Student: The binder covers a surface made mostly of strands on a bacterial DUF2442 domain-containing protein. It is a nanobody, numbered sequentially rather than by an antibody scheme.

The target is: MLLEVKSAKYDKKYRIALCFNDGYEAMIDLENILMNESRSVFQPLRSQEYFKTFSVKFNTICWDNEADFAPEFLYDLAKNSSLRR

The starting binder is: QVQLVESGGGLVQAGGSLRLSCAASGITFSNSWLAWYRQDPGKQRALVARILTSGFATYDDSVKGRFTISRDNAKNTVHLQMNSLKPEDTAVYYCNAFGLLSGADYWGQGTQVTVSS

Computed backbone of the complex, before any changes:
């Protein structure tokens, strides 16, 4: 089954609440990912004002500058956190 | 139609406590992410606390350890217990529900919290 992000809500800083198509809920924090990322398409995401403008498109979180994250990457990130379902 | 109604706001001395409540009609909270936001004059609404359908709660760093969000799905309510209040907690507090099935946000009218020094 292809993994999809169905819902996302901005919390604060670089934290996003996610719901996947299997019903899994998670809180993820992208701060370390973004601060260690050198690719130019991700640099605007370091601005919290721009970061929070994401939308759910193409079954994941996306920004207008075409930055996105694979749903599988987000799922694995969430599973490695202390967040319980 | 969906209606969220906040209560429990008011004036309190620094160090005091308040308990905010939000009751809903027209939406079932059991399928919703619930949150409290607050708005200082001249600023955007800011997240204070969120509680997922699982009961997992997250907090803004400035309130962690002092505020507790809870939900009662049977009564279709969400609460914010606010302890050790500080003057900087003064704001209008808004109840928010995000329906996971509908994809829609719902907001209450807000309740004023004023903490005097």
């Amino acid at each position: 089954m292809l993994l999809e992000v169905k819902s996302a809500k901005y919390d604060k800083k670089y934290r996003i609440a996610l719901c996947f198509n299997d019903g899994y809920e998670a809180m993820i924090d992208l701060e370390n990912i973004l601060m260690n990322e050198s690719r130019s398409v991700f640099q605007p995401l370091r601005s919290q004002e721009y970061f929070k403008t994401f939308s759910v498109k193409f079954n994941t979180i996306c920004w207008d500058n075409e930055a996105d994250f694979a749903p599988e990457f987000l799922y694995d990130l969430a599973k490695n956190s202390s967040l319980r379902r | 139609q969906v209606q969220l109604v906040e209560s429990g706001g008011g004036l309190v001395q620094a160090g005091g406590s308040l308990r905010l409540s939000c009751a809903a009609s027209g939406i079932t909270f059991s399928n919703s992410w619930l949150a409290w936001y607050r708005q200082d004059p001249g600023k955007q609404r800011a997240l204070v606390a969120r509680i997922l359908t699982s009961g997992f709660a997250t907090y803004d760093d400035s309130v962690k350890g002092r505020f507790t969000i809870s939900r009662d799905n049977a009564k279709n309510t969400v609460h914010l217990q606010m302890n050790s209040l500080k003057p900087e907690d003064t704001a209008v507090y808004y109840c928010n529900a995000f329906g996971l099935l509908s994809g829609a946000d719902y907001w209450g009218q807000g309740t004023q919290v004023t903490v005097s020094s």

Tutor: That surface mixes charged residues, including Lys9, Asp11 and Glu25, with nonpolar Ala17, Cys19 and Met27. All structures and outcomes here are computed, so experiments might disagree.

Student: The first trial changes the binder's arginine 50 to tyrosine, threonine 53 to asparagine and phenylalanine 98 to tyrosine. On the target, the arginine holds Asp11 and the Tyr10 backbone, the threonine Glu25, and the phenylalanine Ser7 and Lys9. Is predicted binding gained or reduced?

Tutor: Greatly reduced, with no reliable placement of the binder. Losing the Asp11 salt bridge may contribute, but the mutations aren't separated.

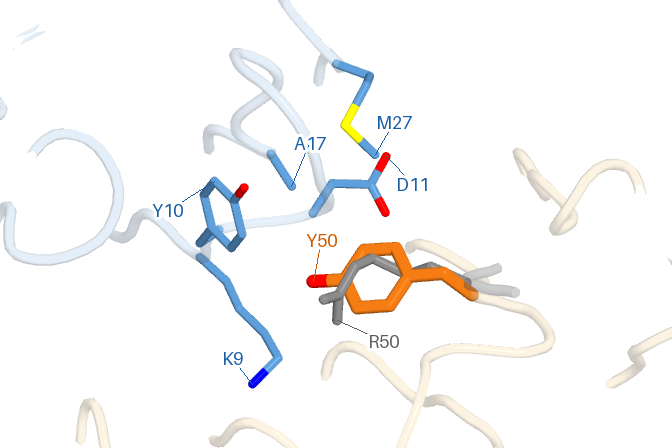
Arginine 50 to tyrosine, old side chain gray and new orange, with target Tyr10 and Asp11 in blue. These views use one predicted model apiece and draw its polar contacts as dashes; the description keeps to bonds found in a majority of the models.

Student: Next come tryptophan 33 to leucine, phenylalanine 56 to glutamate and tyrosine 59 to aspartate. The tryptophan spans the target's strands, the phenylalanine meets its Met27, and the tyrosine grazes its Arg15. Does the modelled complex tighten or loosen?

Tutor: It loosens sharply, leaving no trustworthy arrangement. Removing these rings probably costs packing.

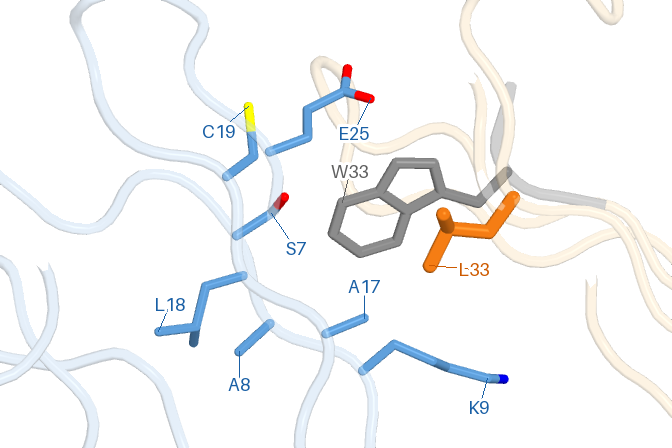
Tryptophan 33 to leucine, beside target Lys9, Ala17, Cys19 and Glu25.

Student: Binder Ser54 hydrogen-bonds through its backbone to target Glu25, while Thr58 contacts target Asp11 and Met27. Is predicted binding preserved with serine 54 to asparagine and threonine 58 to serine?

Tutor: Preserved and improved, making this the working design. Ser58 keeps those contacts, Asn54 only brushes Glu25, and binder Asp61 gains a possibly helpful salt bridge to target Arg15.

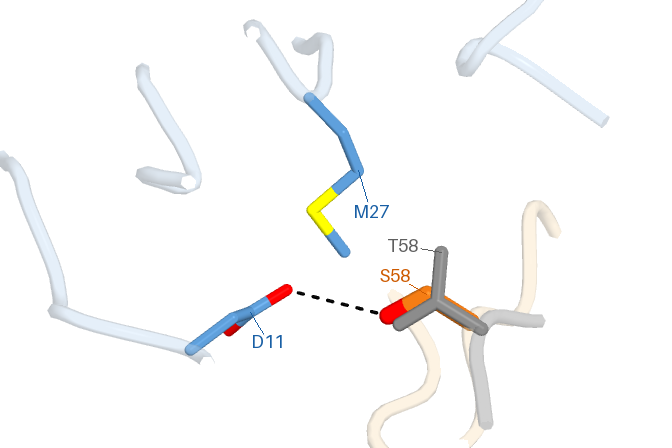
Threonine 58 to serine, beside target Asp11 and Met27.

Student: Is computed binding gained or reduced with threonine 53 to tyrosine and serine 58 to glutamate, replacing hydrogen-bond partners of target Glu25 and Asp11?

Tutor: Much reduced, and the binder's position becomes uncertain. Tyrosine may crowd Glu25, and glutamate may repel Asp11.

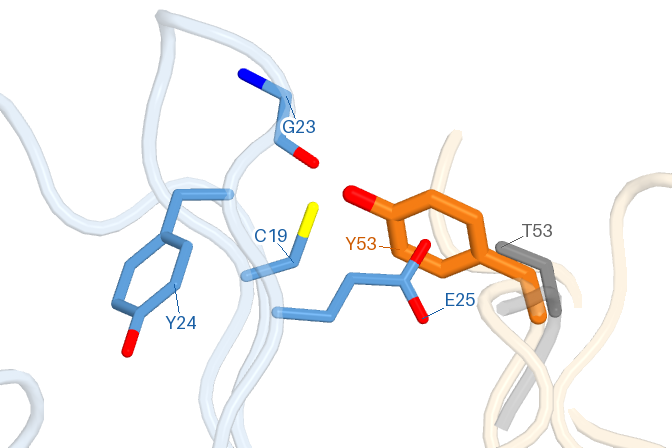
Threonine 53 to tyrosine, overlaid on the earlier pose near target Glu25.

Student: Now take threonine 53 to valine, tyrosine 59 to phenylalanine and leucine 100 to phenylalanine. The originals meet target Glu25, Arg15 (faintly) and Cys19. Does the modelled complex tighten or loosen?

Tutor: It loosens. Phe100 keeps Cys19 and adds a backbone bond to target Ser7, but Val53 holds Glu25 only through its backbone. The missing threonine hydroxyl may matter, as may the lost bridge to Arg15.

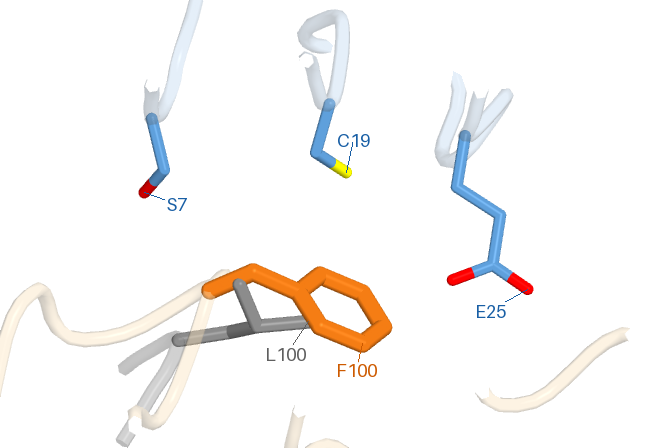
Leucine 100 to phenylalanine, beside target Ser7 and Cys19.

Student: Binder Leu52 lies against target Glu25, Ala26 and Met27, and Tyr59 still skims target Arg15. Is predicted binding preserved with leucine 52 to isoleucine and tyrosine 59 to arginine?

Tutor: No, it's reduced. Arg59's backbone bonds to target Lys12, but Ile52 keeps only Glu25, and the Arg15 bridge disappears. Isoleucine's earlier branching may fit less well.

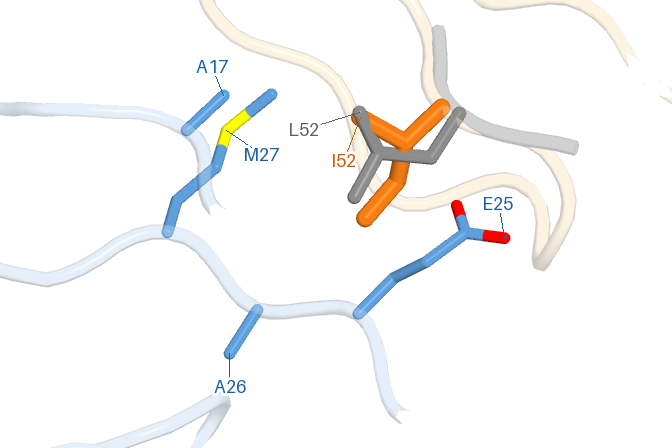
Leucine 52 to isoleucine, beside target Glu25, Ala26 and Met27.

Student: What about leucine 34 to methionine in CDR1 and glycine 103 to asparagine in CDR3? Neither original steadily touches the target. Is predicted binding gained or reduced?

Tutor: Gained, and both join the working design. Asn103 hydrogen-bonds to target Ser7 and the Lys6 backbone, though binder Phe98 leaves Ser7. Those bonds are a plausible cause, but Met34, without lasting contact, could act indirectly.

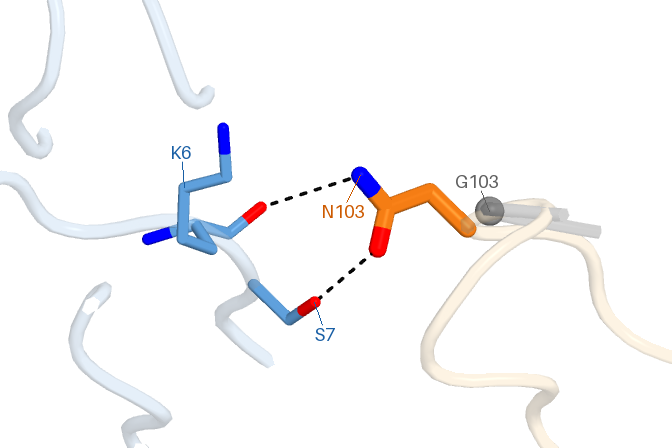
Glycine 103 to asparagine, beside target Lys6 and Ser7.

Student: In CDR2, leucine 52 to histidine, threonine 53 to tyrosine and serine 58 to isoleucine replace residues touching target Glu25 through Met27, plus Asp11. Does the computed complex tighten or loosen?

Tutor: It loosens greatly, with no dependable pose. Added bulk and lost hydrogen bonds are both possible causes.

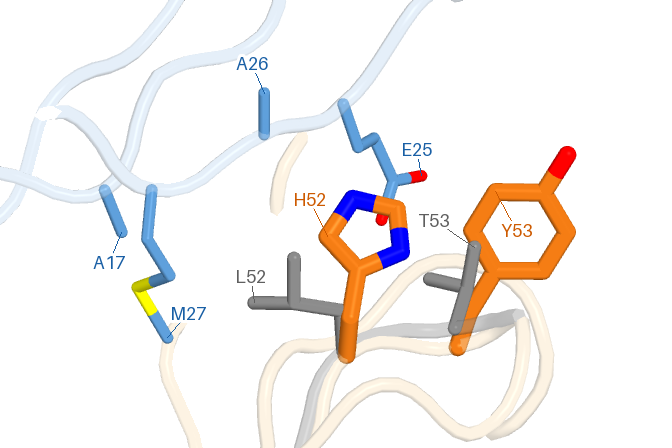
Leucine 52 to histidine and threonine 53 to tyrosine, overlaid on the earlier pose near target Glu25 and Met27.

Student: Binder Asn54 brushes target Glu25, and Phe98 rests on target Lys9. Is predicted binding preserved with asparagine 54 to glutamate and phenylalanine 98 to glutamine?

Tutor: No, it falls steeply, and no clear complex emerges. Glutamate may repel Glu25, while glutamine probably covers lysine's hydrocarbon stem poorly.

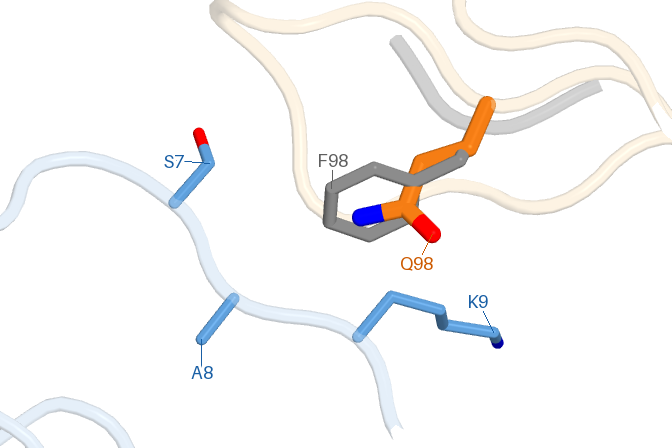
Phenylalanine 98 to glutamine, beside target Lys9.

Student: Consider leucine 52 to phenylalanine, leucine 100 to isoleucine and asparagine 103 to glutamine. Their target partners are Glu25 through Met27, then Cys19, then Lys6 and Ser7. Is modelled binding gained or reduced?

Tutor: Strongly reduced. Ile100 keeps Cys19, Phe52 trades target Ala26 for Ala17, and Gln103 touches Ser7 without asparagine's hydrogen bonds. Binder Trp33 and Arg50 also lose contacts, suggesting a shifted fit.

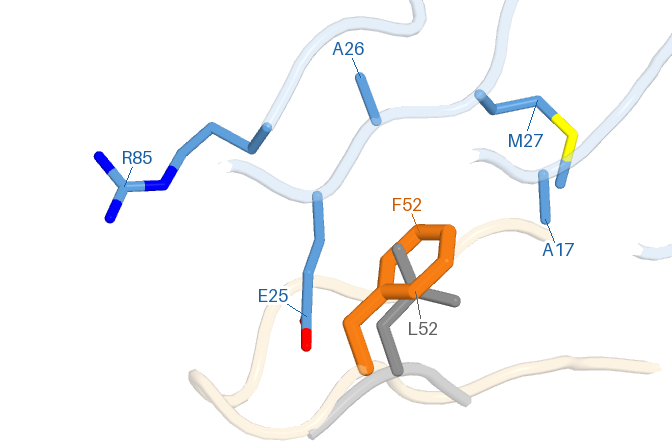
Leucine 52 to phenylalanine, beside target Ala17, Glu25 and Met27.

Student: Do leucine 52 to alanine and threonine 53 to glutamate, both at positions touching target Glu25, tighten or loosen the modelled complex?

Tutor: They loosen it severely, leaving the geometry unresolved. Alanine likely sacrifices packing, while glutamate puts like charges together.

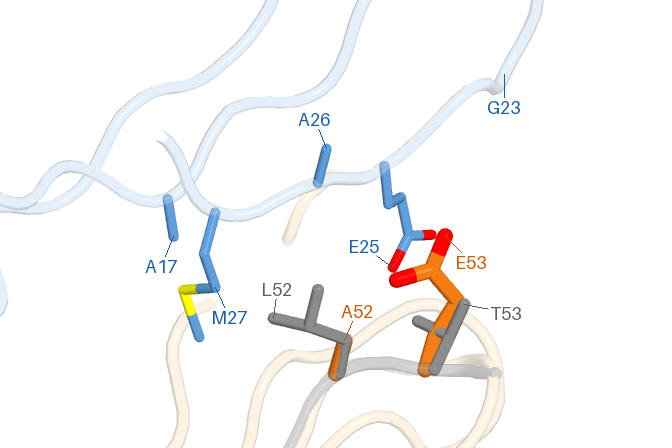
Leucine 52 to alanine and threonine 53 to glutamate, overlaid on the earlier pose near target Glu25 and Ala26.

Student: Binder Arg50 and Ser58 hold target Asp11, while Asn103 holds target Lys6 and Ser7. Is predicted binding preserved with arginine 50 to tryptophan, serine 58 to leucine and asparagine 103 to threonine?

Tutor: No, it's far weaker. Trp50 and Leu58 lie against target Met27, and Thr103 scarcely reaches Ser7. Nonpolar packing apparently fails to replace the polar bonds.

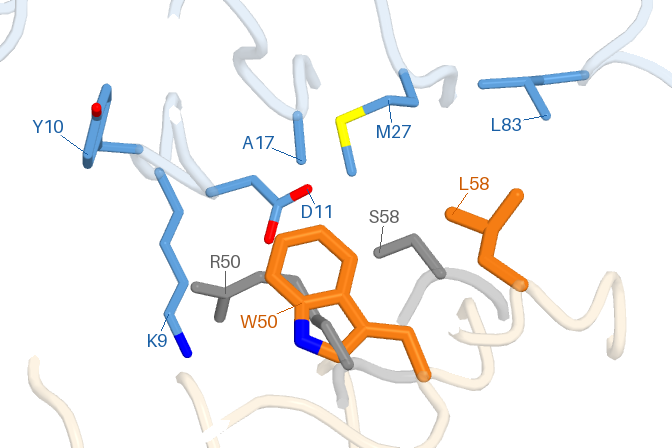
Arginine 50 to tryptophan and serine 58 to leucine, beside target Asp11 and Met27.

Student: Next are asparagine 31 to arginine, phenylalanine 56 to isoleucine and alanine 57 to valine. Only the phenylalanine has steady contacts, with target Met27 and Leu83. Is predicted binding gained or reduced?

Tutor: Gained, so all three enter the working design. Arg31 forms a salt bridge with target Glu25, Ile56 touches only lightly, and Val57 has no stable partner. Binder Leu47 also engages target Lys12. The new charge pair may help, though it isn't tested alone.

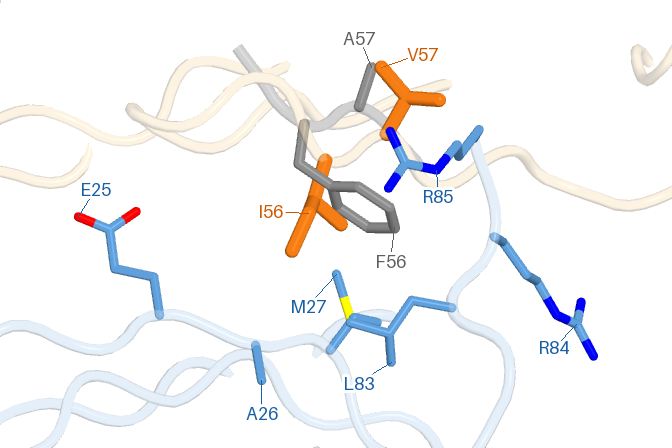
Phenylalanine 56 to isoleucine and alanine 57 to valine, near target Met27 and Leu83.

Student: Binder Arg50 bonds to target Tyr10 and Asp11, and Ser58 now to target Asp11 and Arg15. Do arginine 50 to lysine and serine 58 to asparagine tighten or loosen the computed complex?

Tutor: They loosen it greatly. Both keep Asp11, but the Tyr10 and Arg15 bonds vanish, as does Leu47's hold on target Lys12. Conserving charge seems insufficient.

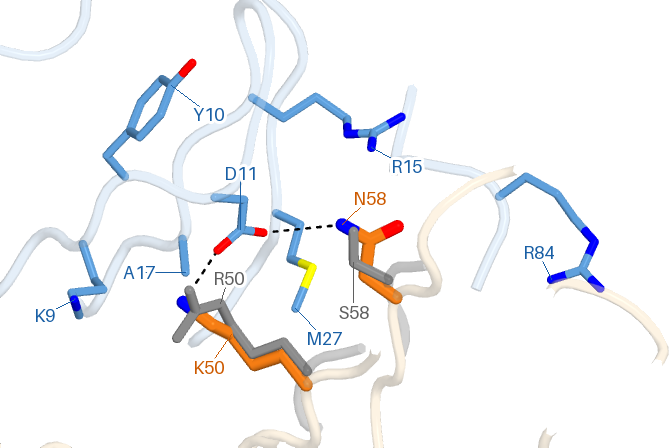
Arginine 50 to lysine and serine 58 to asparagine, beside target Tyr10, Asp11 and Arg15.

Student: Is predicted binding preserved with tryptophan 33 to lysine and phenylalanine 98 to lysine, replacing rings that cover target Lys9 and its surroundings?

Tutor: No, it drops sharply, without a credible pose. The lysines probably lose flat packing and repel Lys9.

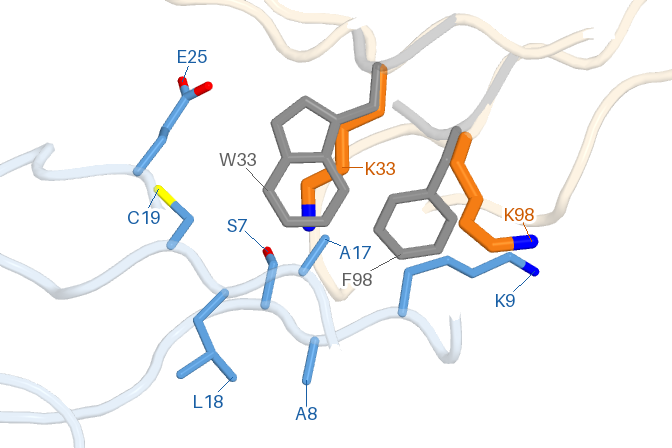
Tryptophan 33 and phenylalanine 98 to lysine, overlaid on the earlier pose near target Lys9 and Cys19.

Student: Is modelled binding gained or reduced with arginine 50 to lysine and aspartate 105 to threonine? The originals form salt bridges with target Asp11 and Lys9.

Tutor: Heavily reduced. Lys50 keeps both target Asp11 and Tyr10, while Thr105 offers Lys9 only a hydrogen bond. That lost charge pair may matter, but both Lys50 variants also lose Leu47's contacts with target Lys12.

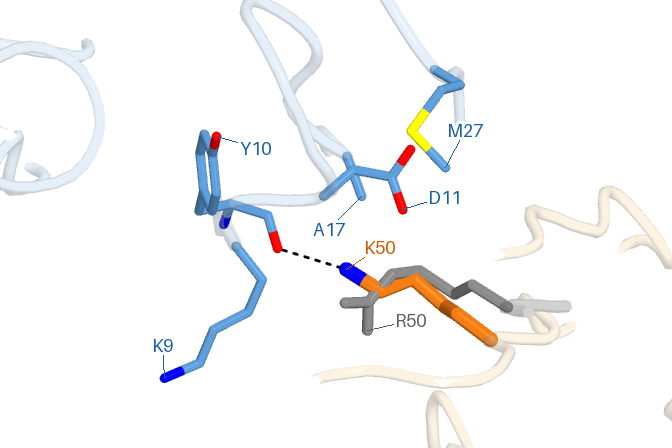
Arginine 50 to lysine, beside target Tyr10 and Asp11.

Student: Binder Asn54 now bonds to target Glu25's backbone, and Phe98 still covers target Lys9. Do asparagine 54 to glycine and phenylalanine 98 to leucine tighten or loosen the modelled complex?

Tutor: They loosen it a great deal. Each still contacts its partner, but binder Arg31 loses Glu25 and Leu47 loses target Lys12. Greater flexibility or smaller side chains might unsettle the fit.

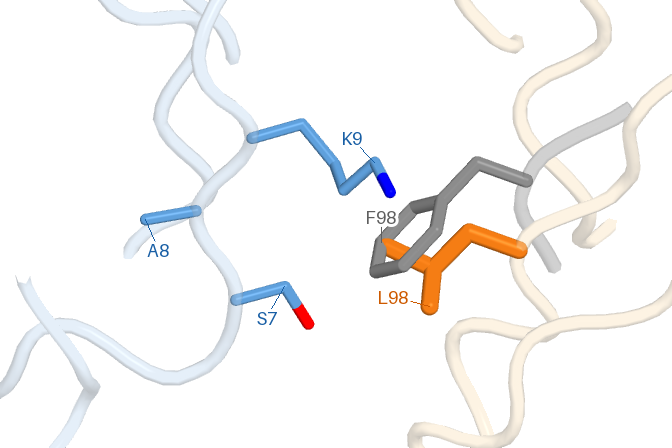
Phenylalanine 98 to leucine, beside target Lys9.

Student: Binder Trp33 packs broadly and hydrogen-bonds to target Glu25, while Ile56 skims target Glu25 through Met27. Is predicted binding preserved with tryptophan 33 to phenylalanine and isoleucine 56 to phenylalanine?

Tutor: No, it's reduced. Phe56 rests on Met27, while Phe33 reaches only target Lys9, Ala17 and Glu25. Its smaller ring and missing hydrogen-bond donor probably contribute.

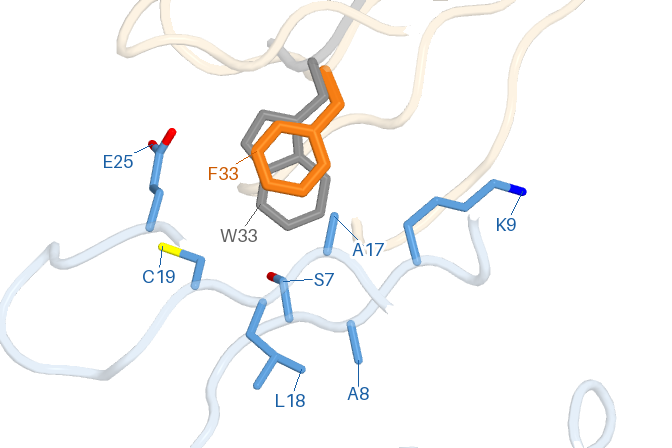
Tryptophan 33 to phenylalanine, beside target Lys9, Ala17 and Glu25.

Student: Binder Thr53 bonds and packs with target Glu25, whereas Val57 lacks steady contact. Is computed binding gained or reduced with threonine 53 to histidine and valine 57 to aspartate?

Tutor: Reduced. His53 keeps the hydrogen bonds but not the packing, and Asp57 finds no partner. Losing Arg31's bridge and Leu47's grip on target Lys12 may explain it.

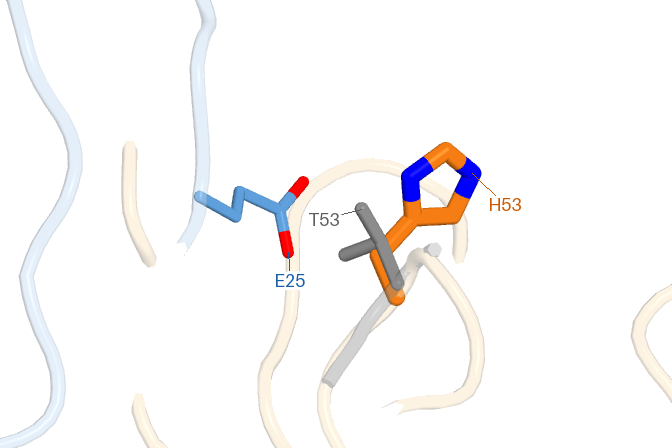
Threonine 53 to histidine, beside target Glu25.

Student: Which design comes out best?

Tutor: The working design with Arg31, Met34, Asn54, Ile56, Val57, Ser58 and Asn103, predicted to bind far better than the start: QVQLVESGGGLVQAGGSLRLSCAASGITFSRSWMAWYRQDPGKQRALVARILTNGIVSYDDSVKGRFTISRDNAKNTVHLQMNSLKPEDTAVYYCNAFGLLSNADYWGQGTQVTVSS

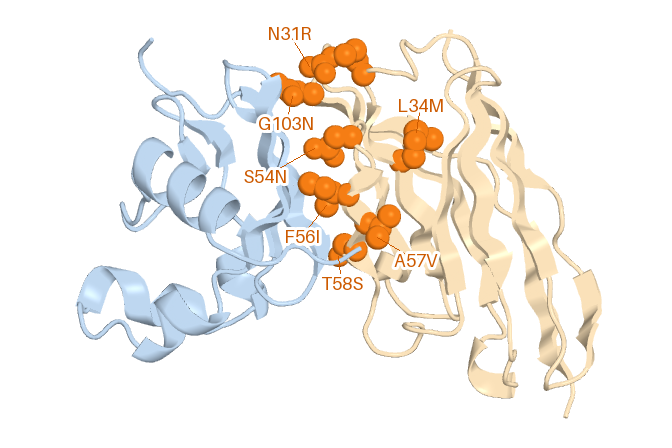
The final complex, target pale blue and binder pale orange, with mutated side chains as orange spheres.

Student: So what does this target want from a binder?

Tutor: The predictions favor tryptophan at 33 across the strands, surrounded by partners for the target's charges. Target Asp11 pairs with binder Arg50 and a small hydroxyl residue at 58, target Glu25 with binder Arg31, Thr53 and Asn54, and target Lys9 with binder Phe98 and Asp105. Binder Leu47 and Asp60 hold target Lys12, leucines at 52 and 100 supply packing, and Asn103 bonds to target Ser7.

They disfavor like charges beside these target residues, bulk at 53 or 58, and smaller side chains at 33 or 98. Since the mutations come in groups, each single-position preference remains an inference.